Side-chain requirements for an antibody Fv directed at a Trm112p-like protein

The site considered here, on a Trm112p-like protein from Bacteroidota, poses a mixed chemical problem. Much of it consists of loops, where isoleucine, proline and methionine side chains lie among polar backbone groups, and these loops lead into a stretch rich in glutamate. A binder has to cover the nonpolar surface while compensating for the water it strips from backbone and charged groups. All structures and outcomes described below are computed predictions, and none has been tested by experiment.

Target sequence: MKKDLINKLCCPFDKNELELQIFAEDLSEDIREGILICPSCKRYYPIIHGIPIMSPDEYREKELELPIINRWKNQLKTSTVENFRVIEK

Starting antibody Fv: VH: QVQLVQSGSEVKKPGASVTVSCKASGYDFDFFFMHWVRQAPGQGLEWIGWIYPYIDYTNYGQKFEDRVSMTRETSISTAYMELRSLRSDDTAVYYCLTASPLSGPRFAYWGQGTLVTVSS VL: DIQMTQSPSTLSASVGDRVTITCRASQTISSYLAWYQQKPGKAPNILIYKASTLQNGVPARFSGGGSGTEFTLTISGLQPDDFATYYCQQYLIGLWTFGQGTKVEIK

Predicted structure:
């Protein structure tokens, strides 16, 4: 995923701008792993293998995503996740 | 109900291009990959690539990367696959199909197929 | 690239038989494996995704098993409608690969 693509993305639920956290880049500095977070509804959208998963909740599988999110636990720091949303402590 | 309706069969000469269309209904077109798969007569299935309509993002099989273009028109829920520089071994039935970006073919609905015949 | 190898290439069976088709991946694909049924002149239909999850509307006589590199499709009590070609397909990460197919024929 090219870094400037974030300027064309919005939350598919509420249309708000998304905040990007980058966890891994390739040699071309394209994003390989990261997370997009809607600051309004707290929904998150993971970037996996360079693909932003911009799907509504009903089209997502929690059990496929959780192991990947858990790999990022240290980089997420104070946040945890539930029901495709970030939960602040 | 989910439905994918493809354009009609085509007869082309070597060196030409073909565009196959796939009109989707019954689901949120933007949020699923549209894959393209072909099957030559008497042969197995061959993956060509996908488009993610929401962000207009594509990924092509290495064999097709230099000759294929996938596009979409979201206002009419329609995906397009163009294959350029046709040769006789491109003769096949071309299918569109939906899939979730991460869950894969869980919502795998296939179009009816489009026969493209490439002959001199 | 991840290669998918099906066996057997052709399988002869009678109505009521239990048949098993095997699919092997060249490297681990976890459970990112689907099974399809295709009849002549028709698009493939998905039977199973996530290695063992039955698609809605698929008869319970179809079942999937395995993980990692070895997977099976089992048909318990083969019916006349089940004589078709079956494909496995990996969908781990960005690229799809189909097995070469297994034709199930009347004995």
């Amino acid at each position: 995923m090219k870094k400037d693509l974030i300027n064309k993305l919005c939350c598919p639920f509420d249309k708000n701008e998304l905040e990007l956290q980058i966890f891994a880049e390739d040699l071309s500095e394209d994003i390989r792993e990261g997370i997009l977070i809607c600051p309004s509804c707290k929904r998150y959208y993971p970037i996996i293998h360079g693909i932003p998963i911009m799907s509504p909740d009903e089209y997502r599988e929690k059990e496929l995503e959780l192991p990947i999110i858990n790999r990022w636990k240290n980089q997420l720091k104070t946040s945890t996740v539930e029901n495709f949303r970030v939960i602040e402590k | 109900q989910v439905q994918l309706v493809q354009s009609g069969s085509e007869v082309k000469k070597p060196g030409a291009s073909v565009t196959v269309s796939c009109k989707a209904s019954g689901y949120d077109f933007d949020f699923f990959f549209m894959h393209w798969v072909r099957q030559a007569p008497g042969q197995g299935l061959e993956w060509i690539g996908w488009i993610y309509p929401y962000i207009d993002y594509t990924n092509y099989g290495q064999k097709f990367e230099d000759r294929v273009s996938m596009t979409r028109e979201t206002s009419i829920s329609t995906a397009y696959m163009e294959l350029r520089s046709l040769r006789s071994d491109d003769t096949a039935v071309y299918y569109c199909l939906t899939a979730s970006p991460l869950s894969g073919p869980r919502f795998a609905y296939w179009g009816q197929g489009t026969l493209v015949t490439v002959s001199s | 690239d991840i290669q998918m190898t099906q066996s057997p290439s052709t399988l002869s069976a009678s109505v009521g038989d239990r048949v098993t088709i095997t699919c092997r991946a060249s490297q681990t694909i976890s459970s990112y494996l689907a099974w399809y049924q295709q009849k002549p002149g028709k698009a493939p239909n998905i039977l199973i995704y996530k290695a063992s999850t039955l698609q809605n509307g698929v008869p319970a006589r179809f079942s999937g098993g395995g993980s990692g590199t070895e997977f099976t499709l089992t048909i318990s009590g083969l019916q006349p409608d089940d004589f078709a070609t079956y494909y496995c397909q990996q969908y781990l990460i960005g690229l799809w690969t189909f097995g070469q197919g297994t034709k199930v024929e009347i004995k």

Binder residues are marked HC (heavy chain) or LC (light chain), and unmarked residues belong to the target. Numbering is sequential along each chain and follows no antibody convention.

In the starting model, HC Phe33 and HC Trp50 rest against Ile51, while HC Phe32 and HC Phe107 meet Tyr59. HC Arg106 forms a salt bridge with Glu61, and LC Lys50 pairs with both Glu61 and Glu63. Each round modifies the best design so far, called the incumbent, and is judged against it.

1. Combining HC Phe32Trp, HC Tyr52Glu, HC Tyr54Ile and HC Phe107Gln is expected to lower affinity for the target greatly. In the incumbent, both phenylalanines lie against Tyr59, HC Tyr52 hydrogen-bonds to the backbone of Met54, and HC Tyr54 bonds to the backbone of Cys10 while touching Met54. The variant cannot be placed reliably on the target, so its contacts are unknown. Removing three aromatic rings and introducing a charge beside a nonpolar loop could both be costly, but no single substitution can be blamed. The starting design remains the incumbent.

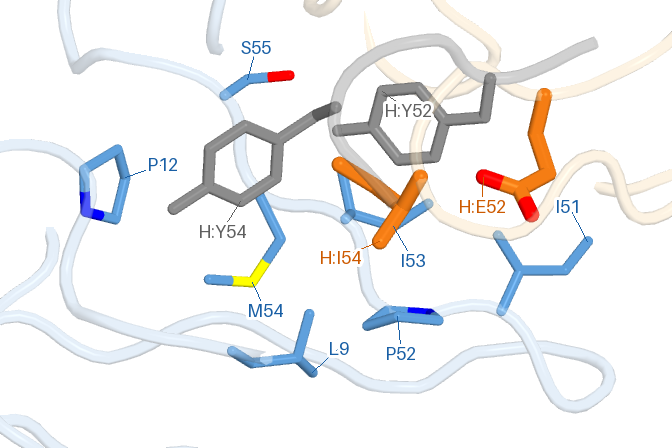
HC Tyr54Ile and HC Tyr52Glu near Leu9, Pro12 and Ile51 to Ser55, with old side chains in gray, new ones in orange and target residues in blue. Throughout, dashed lines are the polar contacts of just the one model drawn; the description keeps to bonds found in a majority of the models.

2. Under HC Tyr54Asn, the interface is predicted to become stronger. This CDR-H2 position gives up its bond to the Cys10 backbone and its packing against Met54, and the asparagine bonds to the Met54 backbone instead. HC Ile55 now reaches Met54, HC Tyr52 bonds to Ser55, and HC Phe31 meets Tyr59. A shorter side chain may allow its neighbours to settle closer to the target. The variant becomes the incumbent.

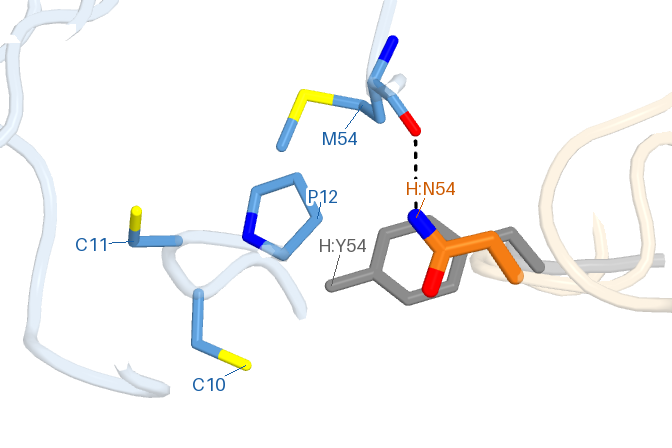
HC Tyr54Asn with Cys10, Cys11, Pro12 and Met54.

3. For LC Leu95Pro, the predicted direction of binding is steeply downward. The leucine has no persistent contact with the target, and the variant yields no dependable model of the complex, so contacts do not explain the loss. Proline restricts the backbone and lacks an amide hydrogen, and it may distort CDR-L3. The leucine is retained.

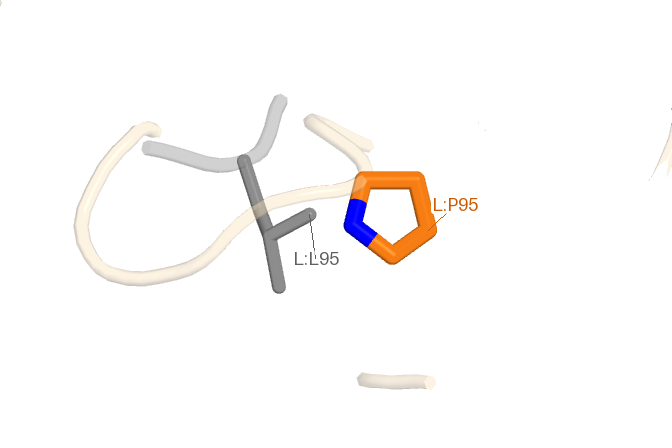
LC Leu95Pro superimposed on the earlier design's pose, with no target residue near enough to be drawn.

4. When HC Tyr57Thr is examined for binding, the computed result is a loss relative to the incumbent. The tyrosine lies against Leu5 and Pro52 and hydrogen-bonds to the backbone of Gly50, whereas threonine only grazes Leu5. Threonine also carries a hydroxyl, but in this pose it appears too short to replace either the packing or the bond. The substitution is discarded.

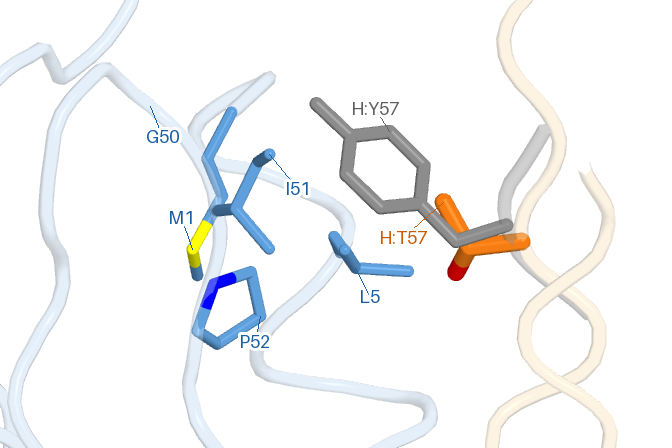
HC Tyr57Thr with Met1, Leu5, Gly50, Ile51 and Pro52.

5. The LC Tyr32Phe variant is predicted to be an equivalent binder. Neither ring engages the target consistently, which suggests that the hydroxyl has little to do at the interface. LC Ile93 loses its contact with Ile51 at no evident cost. The incumbent stands.

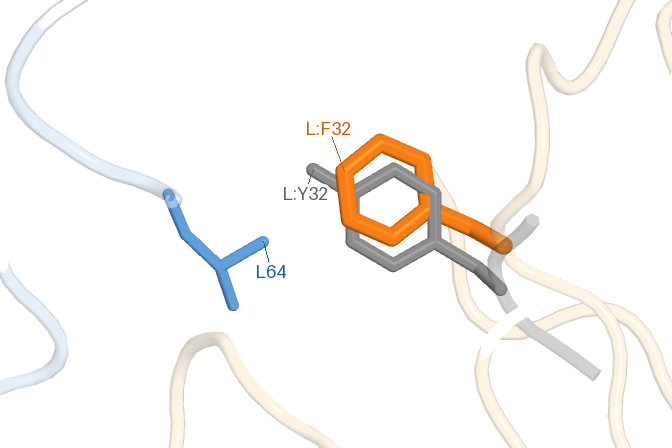
LC Tyr32Phe with Leu64.

6. The modelled effect of HC Asp28Trp, HC Tyr52Leu, HC Tyr57Arg and HC Leu102Ala together is to reduce binding sharply. The pose shifts, and HC Trp28 lies on Pro12, Phe13 and Pro56, whereas the aspartate bonds to Tyr59. HC Leu52 touches Ile51 but cannot reproduce the tyrosine's hydrogen bonds to the Met54 backbone and Ser55. HC Arg57 trades the contacts with Leu5, Gly50 and Pro52 for a position near the like charge of Arg32. HC Ala102 meets Arg60 in place of Ile53, Leu64 and Glu65, and HC Trp50 leaves Ile51. Lost bonds, repulsion and reduced packing may all contribute, and the whole set is rejected.

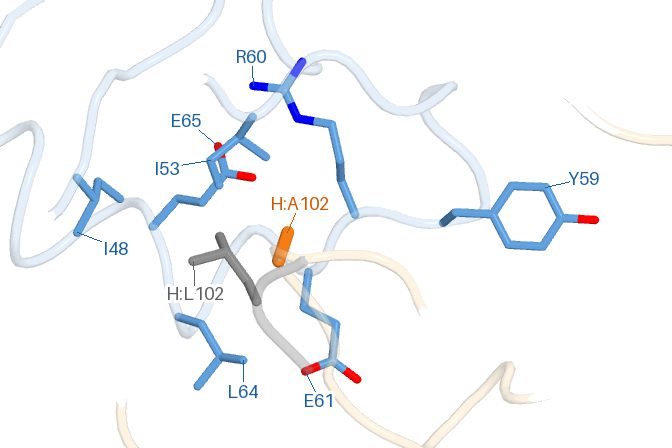
HC Leu102Ala with Ile48, Ile53, Tyr59 to Glu61, Leu64 and Glu65.

7. LC Lys50Ala is expected to leave affinity essentially intact. Although the lysine forms salt bridges in the starting model, in the incumbent it only brushes Leu64, and alanine makes no lasting contact. Its charge therefore seems to contribute little in this arrangement. The incumbent keeps its lysine.

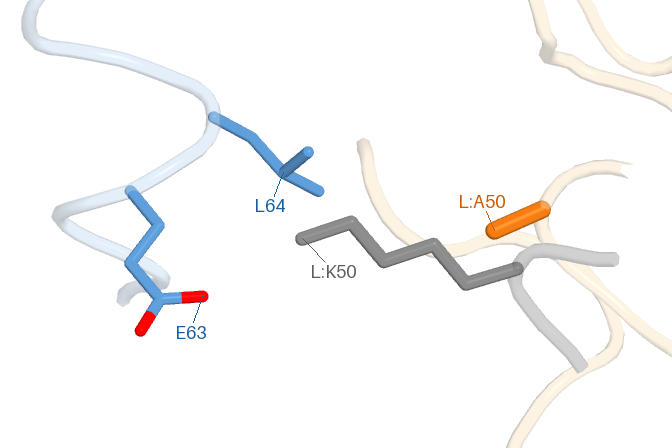
LC Lys50Ala with Glu63 and Leu64.

8. Under HC Asn54Ile, HC Ser103Tyr, LC Tyr32Leu and LC Ile93Leu, the interface is predicted to strengthen. HC Ile54 exchanges the bond to the Met54 backbone for nonpolar contact with Leu9. Where serine only skims Glu61 and Leu64, HC Tyr103 lies across Ile53, Arg60, Glu61, Leu64 and Glu65, and hydrogen-bonds to Glu65. LC Leu32 just reaches Leu64, while LC Leu93 retains His49 but not Ile48 or Ile51. The binder also repositions, bringing HC Phe31 onto Met54, HC Phe32 onto Pro56 and HC Tyr52 onto Ile51, as HC Asp28 parts from Tyr59. The gain may reflect this new fit to the nonpolar loop and cannot be assigned to one substitution. All four are carried forward.

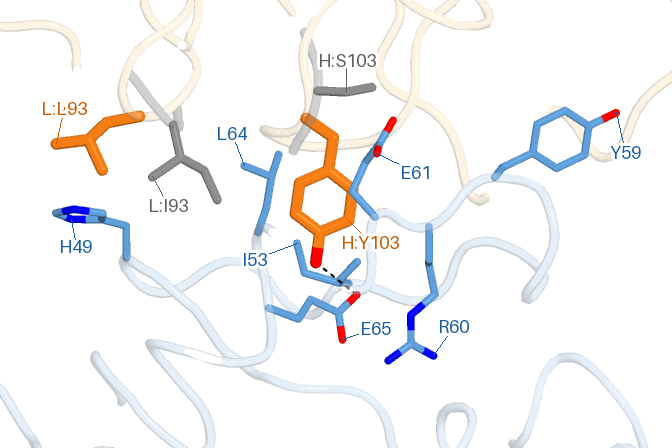
HC Ser103Tyr and LC Ile93Leu with His49, Ile53, Tyr59 to Glu61, Leu64 and Glu65.

9. For LC Leu32Ala, predicted binding moves in neither direction. A marginal contact with Leu64 disappears, as does a hydrogen bond from the HC Phe31 backbone to Ser55. Together with round 5, this suggests that the CDR-L1 position is peripheral. The incumbent is unchanged.

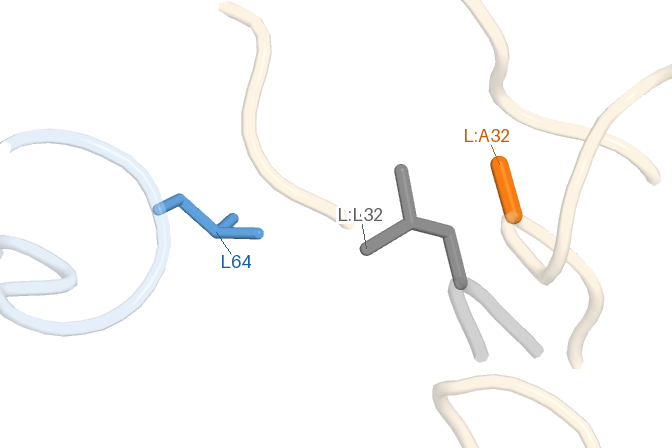
LC Leu32Ala with Leu64.

10. When LC Leu93Val is examined for binding, the computed result is parity with the incumbent. Both side chains rest against His49, so a smaller branched residue apparently suffices for this contact. Leucine stays in place.

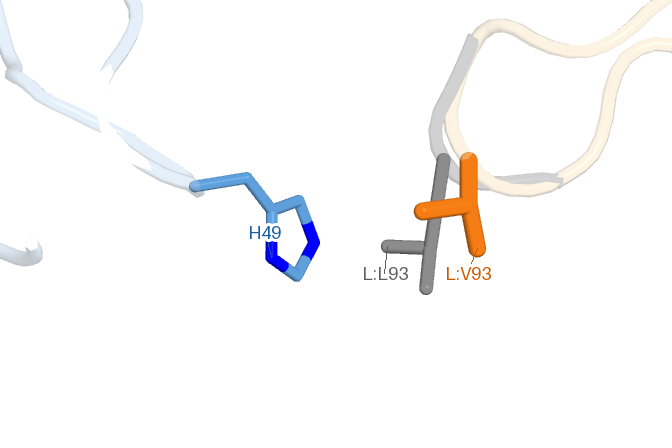
LC Leu93Val with His49.

11. The HC Tyr103Ser variant is predicted to be an improved binder. The tyrosine's broad packing and its bond to Glu65 give way to a serine that touches and hydrogen-bonds to Glu61. The rest of CDR-H3 adjusts: HC Ser100 meets Tyr59, HC Pro101 meets Ile53, and HC Leu102 moves from Ile48 and Ile51 to Leu64. The large ring, for all its contacts, may hinder the seating of the loop. This reversion also implies that the gain in round 8 comes from among the other three substitutions. The variant becomes the incumbent and retains those three.

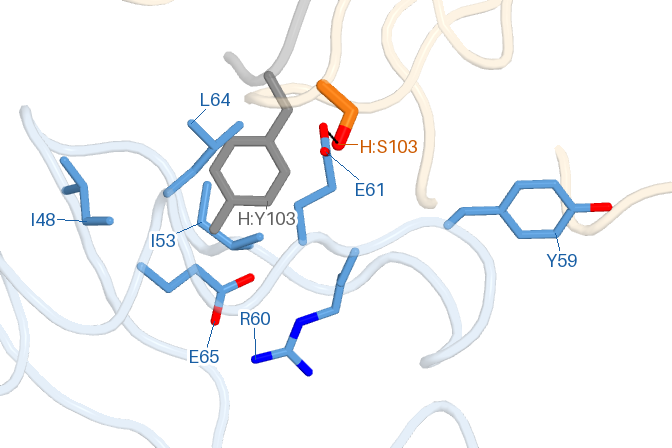
HC Tyr103Ser with Ile48, Ile53, Tyr59 to Glu61, Leu64 and Glu65.

12. What HC Gly104Pro does to modelled binding is essentially nothing. Glycine has no regular partner on the target, and proline only grazes Glu61. Nearby changes may cancel, since HC Ser100 gains a bond to Ser55 as the HC Phe31 backbone loses one, and HC Leu102 gains Ile48 as it and HC Pro101 leave Ile53. The substitution is not adopted.

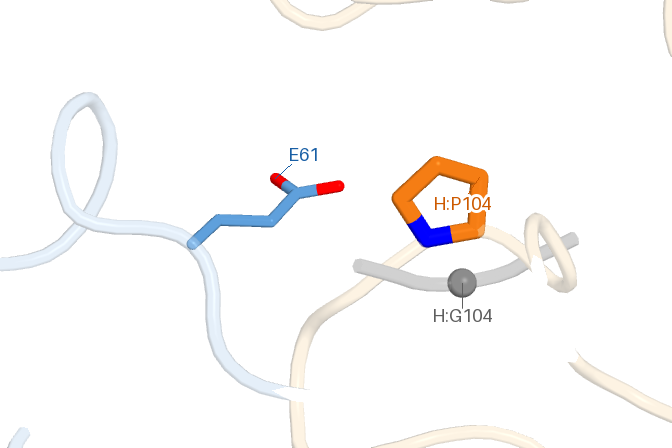
HC Gly104Pro with Glu61.

13. HC Phe31Ser is expected to leave affinity about where it is. The phenylalanine covers Pro12 and Met54 and bonds through its backbone to Ser55, whereas serine makes only glancing contact with all three. New contacts may compensate, with HC Ile54 reaching Met54 and HC Ser100 bonding to Ser55, although HC Ser103 also loses its bond to Glu61. The incumbent keeps the phenylalanine.

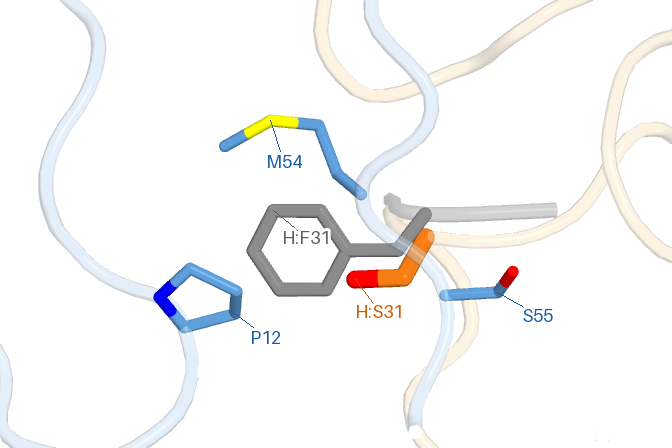
HC Phe31Ser with Pro12, Met54 and Ser55.

14. Under HC Phe33Ile, HC Ile54Gly, LC Leu32Tyr and LC Leu93Ile, the interface is predicted to weaken. HC Ile33 preserves the contact with Ile51, but HC Gly54 has no side chain to offer Leu9. LC Tyr32 loses the faint contact with Leu64, and LC Ile93 only skims His49 and Arg32. The binder shifts, with HC Phe31 leaving Pro12, Met54 and Ser55 for Pro56 and Tyr59. All three substitutions retained from round 8 are replaced here, so the loss may reflect an undoing of that fit, though the individual effects cannot be separated. The incumbent stands.

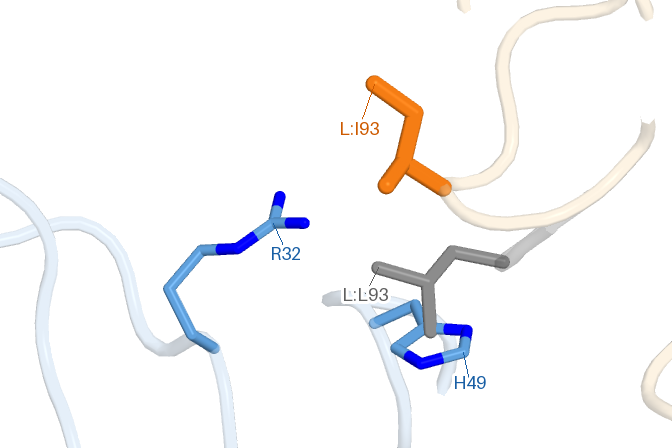
LC Leu93Ile with Arg32 and His49, the old binder being superimposed on the new pose.

15. For HC Tyr57Asn, predicted binding shows no clear change in either direction. The tyrosine now lies against Met1 and Leu5 and bonds to the backbone of Lys2, while asparagine merely brushes Ile51. Elsewhere, HC Leu102 exchanges Leu64 for Ile48 and Ile51, and HC Ser103 loses its bond to Glu61. The contrast with round 4 may arise from the altered pose or from the different replacement, and the contacts do not settle which. Tyrosine is retained.

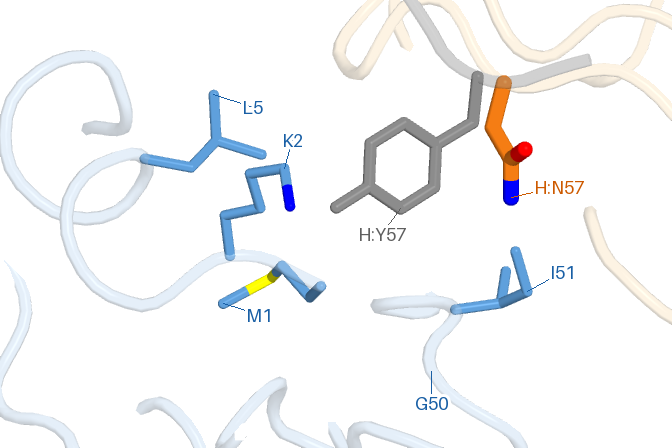
HC Tyr57Asn with Met1, Lys2, Leu5, Gly50 and Ile51.

16. When HC Ile55Leu, HC Tyr57Lys, HC Ser100Asp and HC Arg106Leu are examined together, the computed result is a large loss of binding relative to the incumbent. In a shifted pose, HC Leu55 keeps Pro52 but loses Leu5, and HC Lys57 lies on Ile51 instead of the target's N-terminal residues. HC Asp100 bonds to Ser55 in place of the Tyr59 backbone. HC Leu106 cannot form the salt bridge with Glu61, which also loses its bond to HC Ser103. Removing a positive charge and adding a negative one near an acidic stretch is a plausible cause, although neither change is isolated. None of the four is kept.

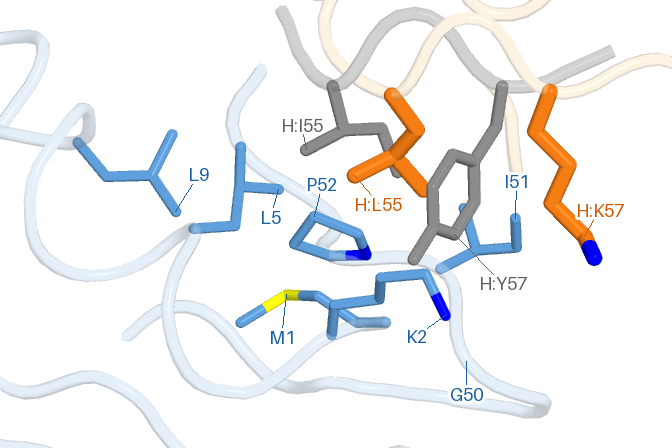
HC Ile55Leu and HC Tyr57Lys with Met1, Lys2, Leu5, Leu9 and Gly50 to Pro52.

The best design overall is the incumbent from round 11, which differs from the start by HC Tyr54Ile, LC Tyr32Leu and LC Ile93Leu. It is predicted to bind far better than the starting Fv, and its interface is modelled with confidence.

Final sequence: VH: QVQLVQSGSEVKKPGASVTVSCKASGYDFDFFFMHWVRQAPGQGLEWIGWIYPIIDYTNYGQKFEDRVSMTRETSISTAYMELRSLRSDDTAVYYCLTASPLSGPRFAYWGQGTLVTVSS VL: DIQMTQSPSTLSASVGDRVTITCRASQTISSLLAWYQQKPGKAPNILIYKASTLQNGVPARFSGGGSGTEFTLTISGLQPDDFATYYCQQYLLGLWTFGQGTKVEIK

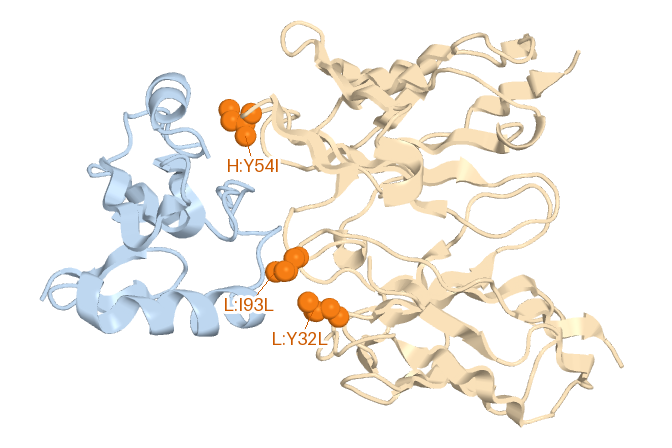
The whole final complex, with the target in pale blue, the binder in pale orange and the side chains that differ from the start as orange spheres.

The predictions favor an interface carried mainly by the heavy chain, with aromatic residues covering the target loop from Ile51 to Tyr59. HC Phe33 and HC Trp50 meet Ile51, HC Phe32 and HC Phe107 meet Tyr59, and HC Tyr52 combines packing with hydrogen bonds to the backbone of Pro52 and Met54. Their importance is inferred from contacts and combined substitutions, since none is varied alone. At HC position 54, a side chain of moderate size appears preferable to tyrosine, whether asparagine bonding to the backbone or isoleucine lying on Leu9. Beside it, HC Ile55 supplies nonpolar contact with Leu5 and Pro52.

Toward the acidic stretch, the favored CDR-H3 places small polar residues, HC Ser100 and HC Ser103, around a nonpolar HC Leu102, with HC Arg106 pairing with Glu61. There is more latitude at HC positions 31 and 104 and LC positions 32 and 93, where the single substitutions tried leave predicted binding about the same. HC position 57 accepts asparagine in the later pose, although threonine is unfavorable in the earlier one.

The predictions argue against proline at LC position 95 and tyrosine at HC position 103. They also disfavor combinations that replace HC Tyr52, strip the side chain from HC position 54, put a positive charge at HC position 57, or make CDR-H3 more negative beside the target's glutamates.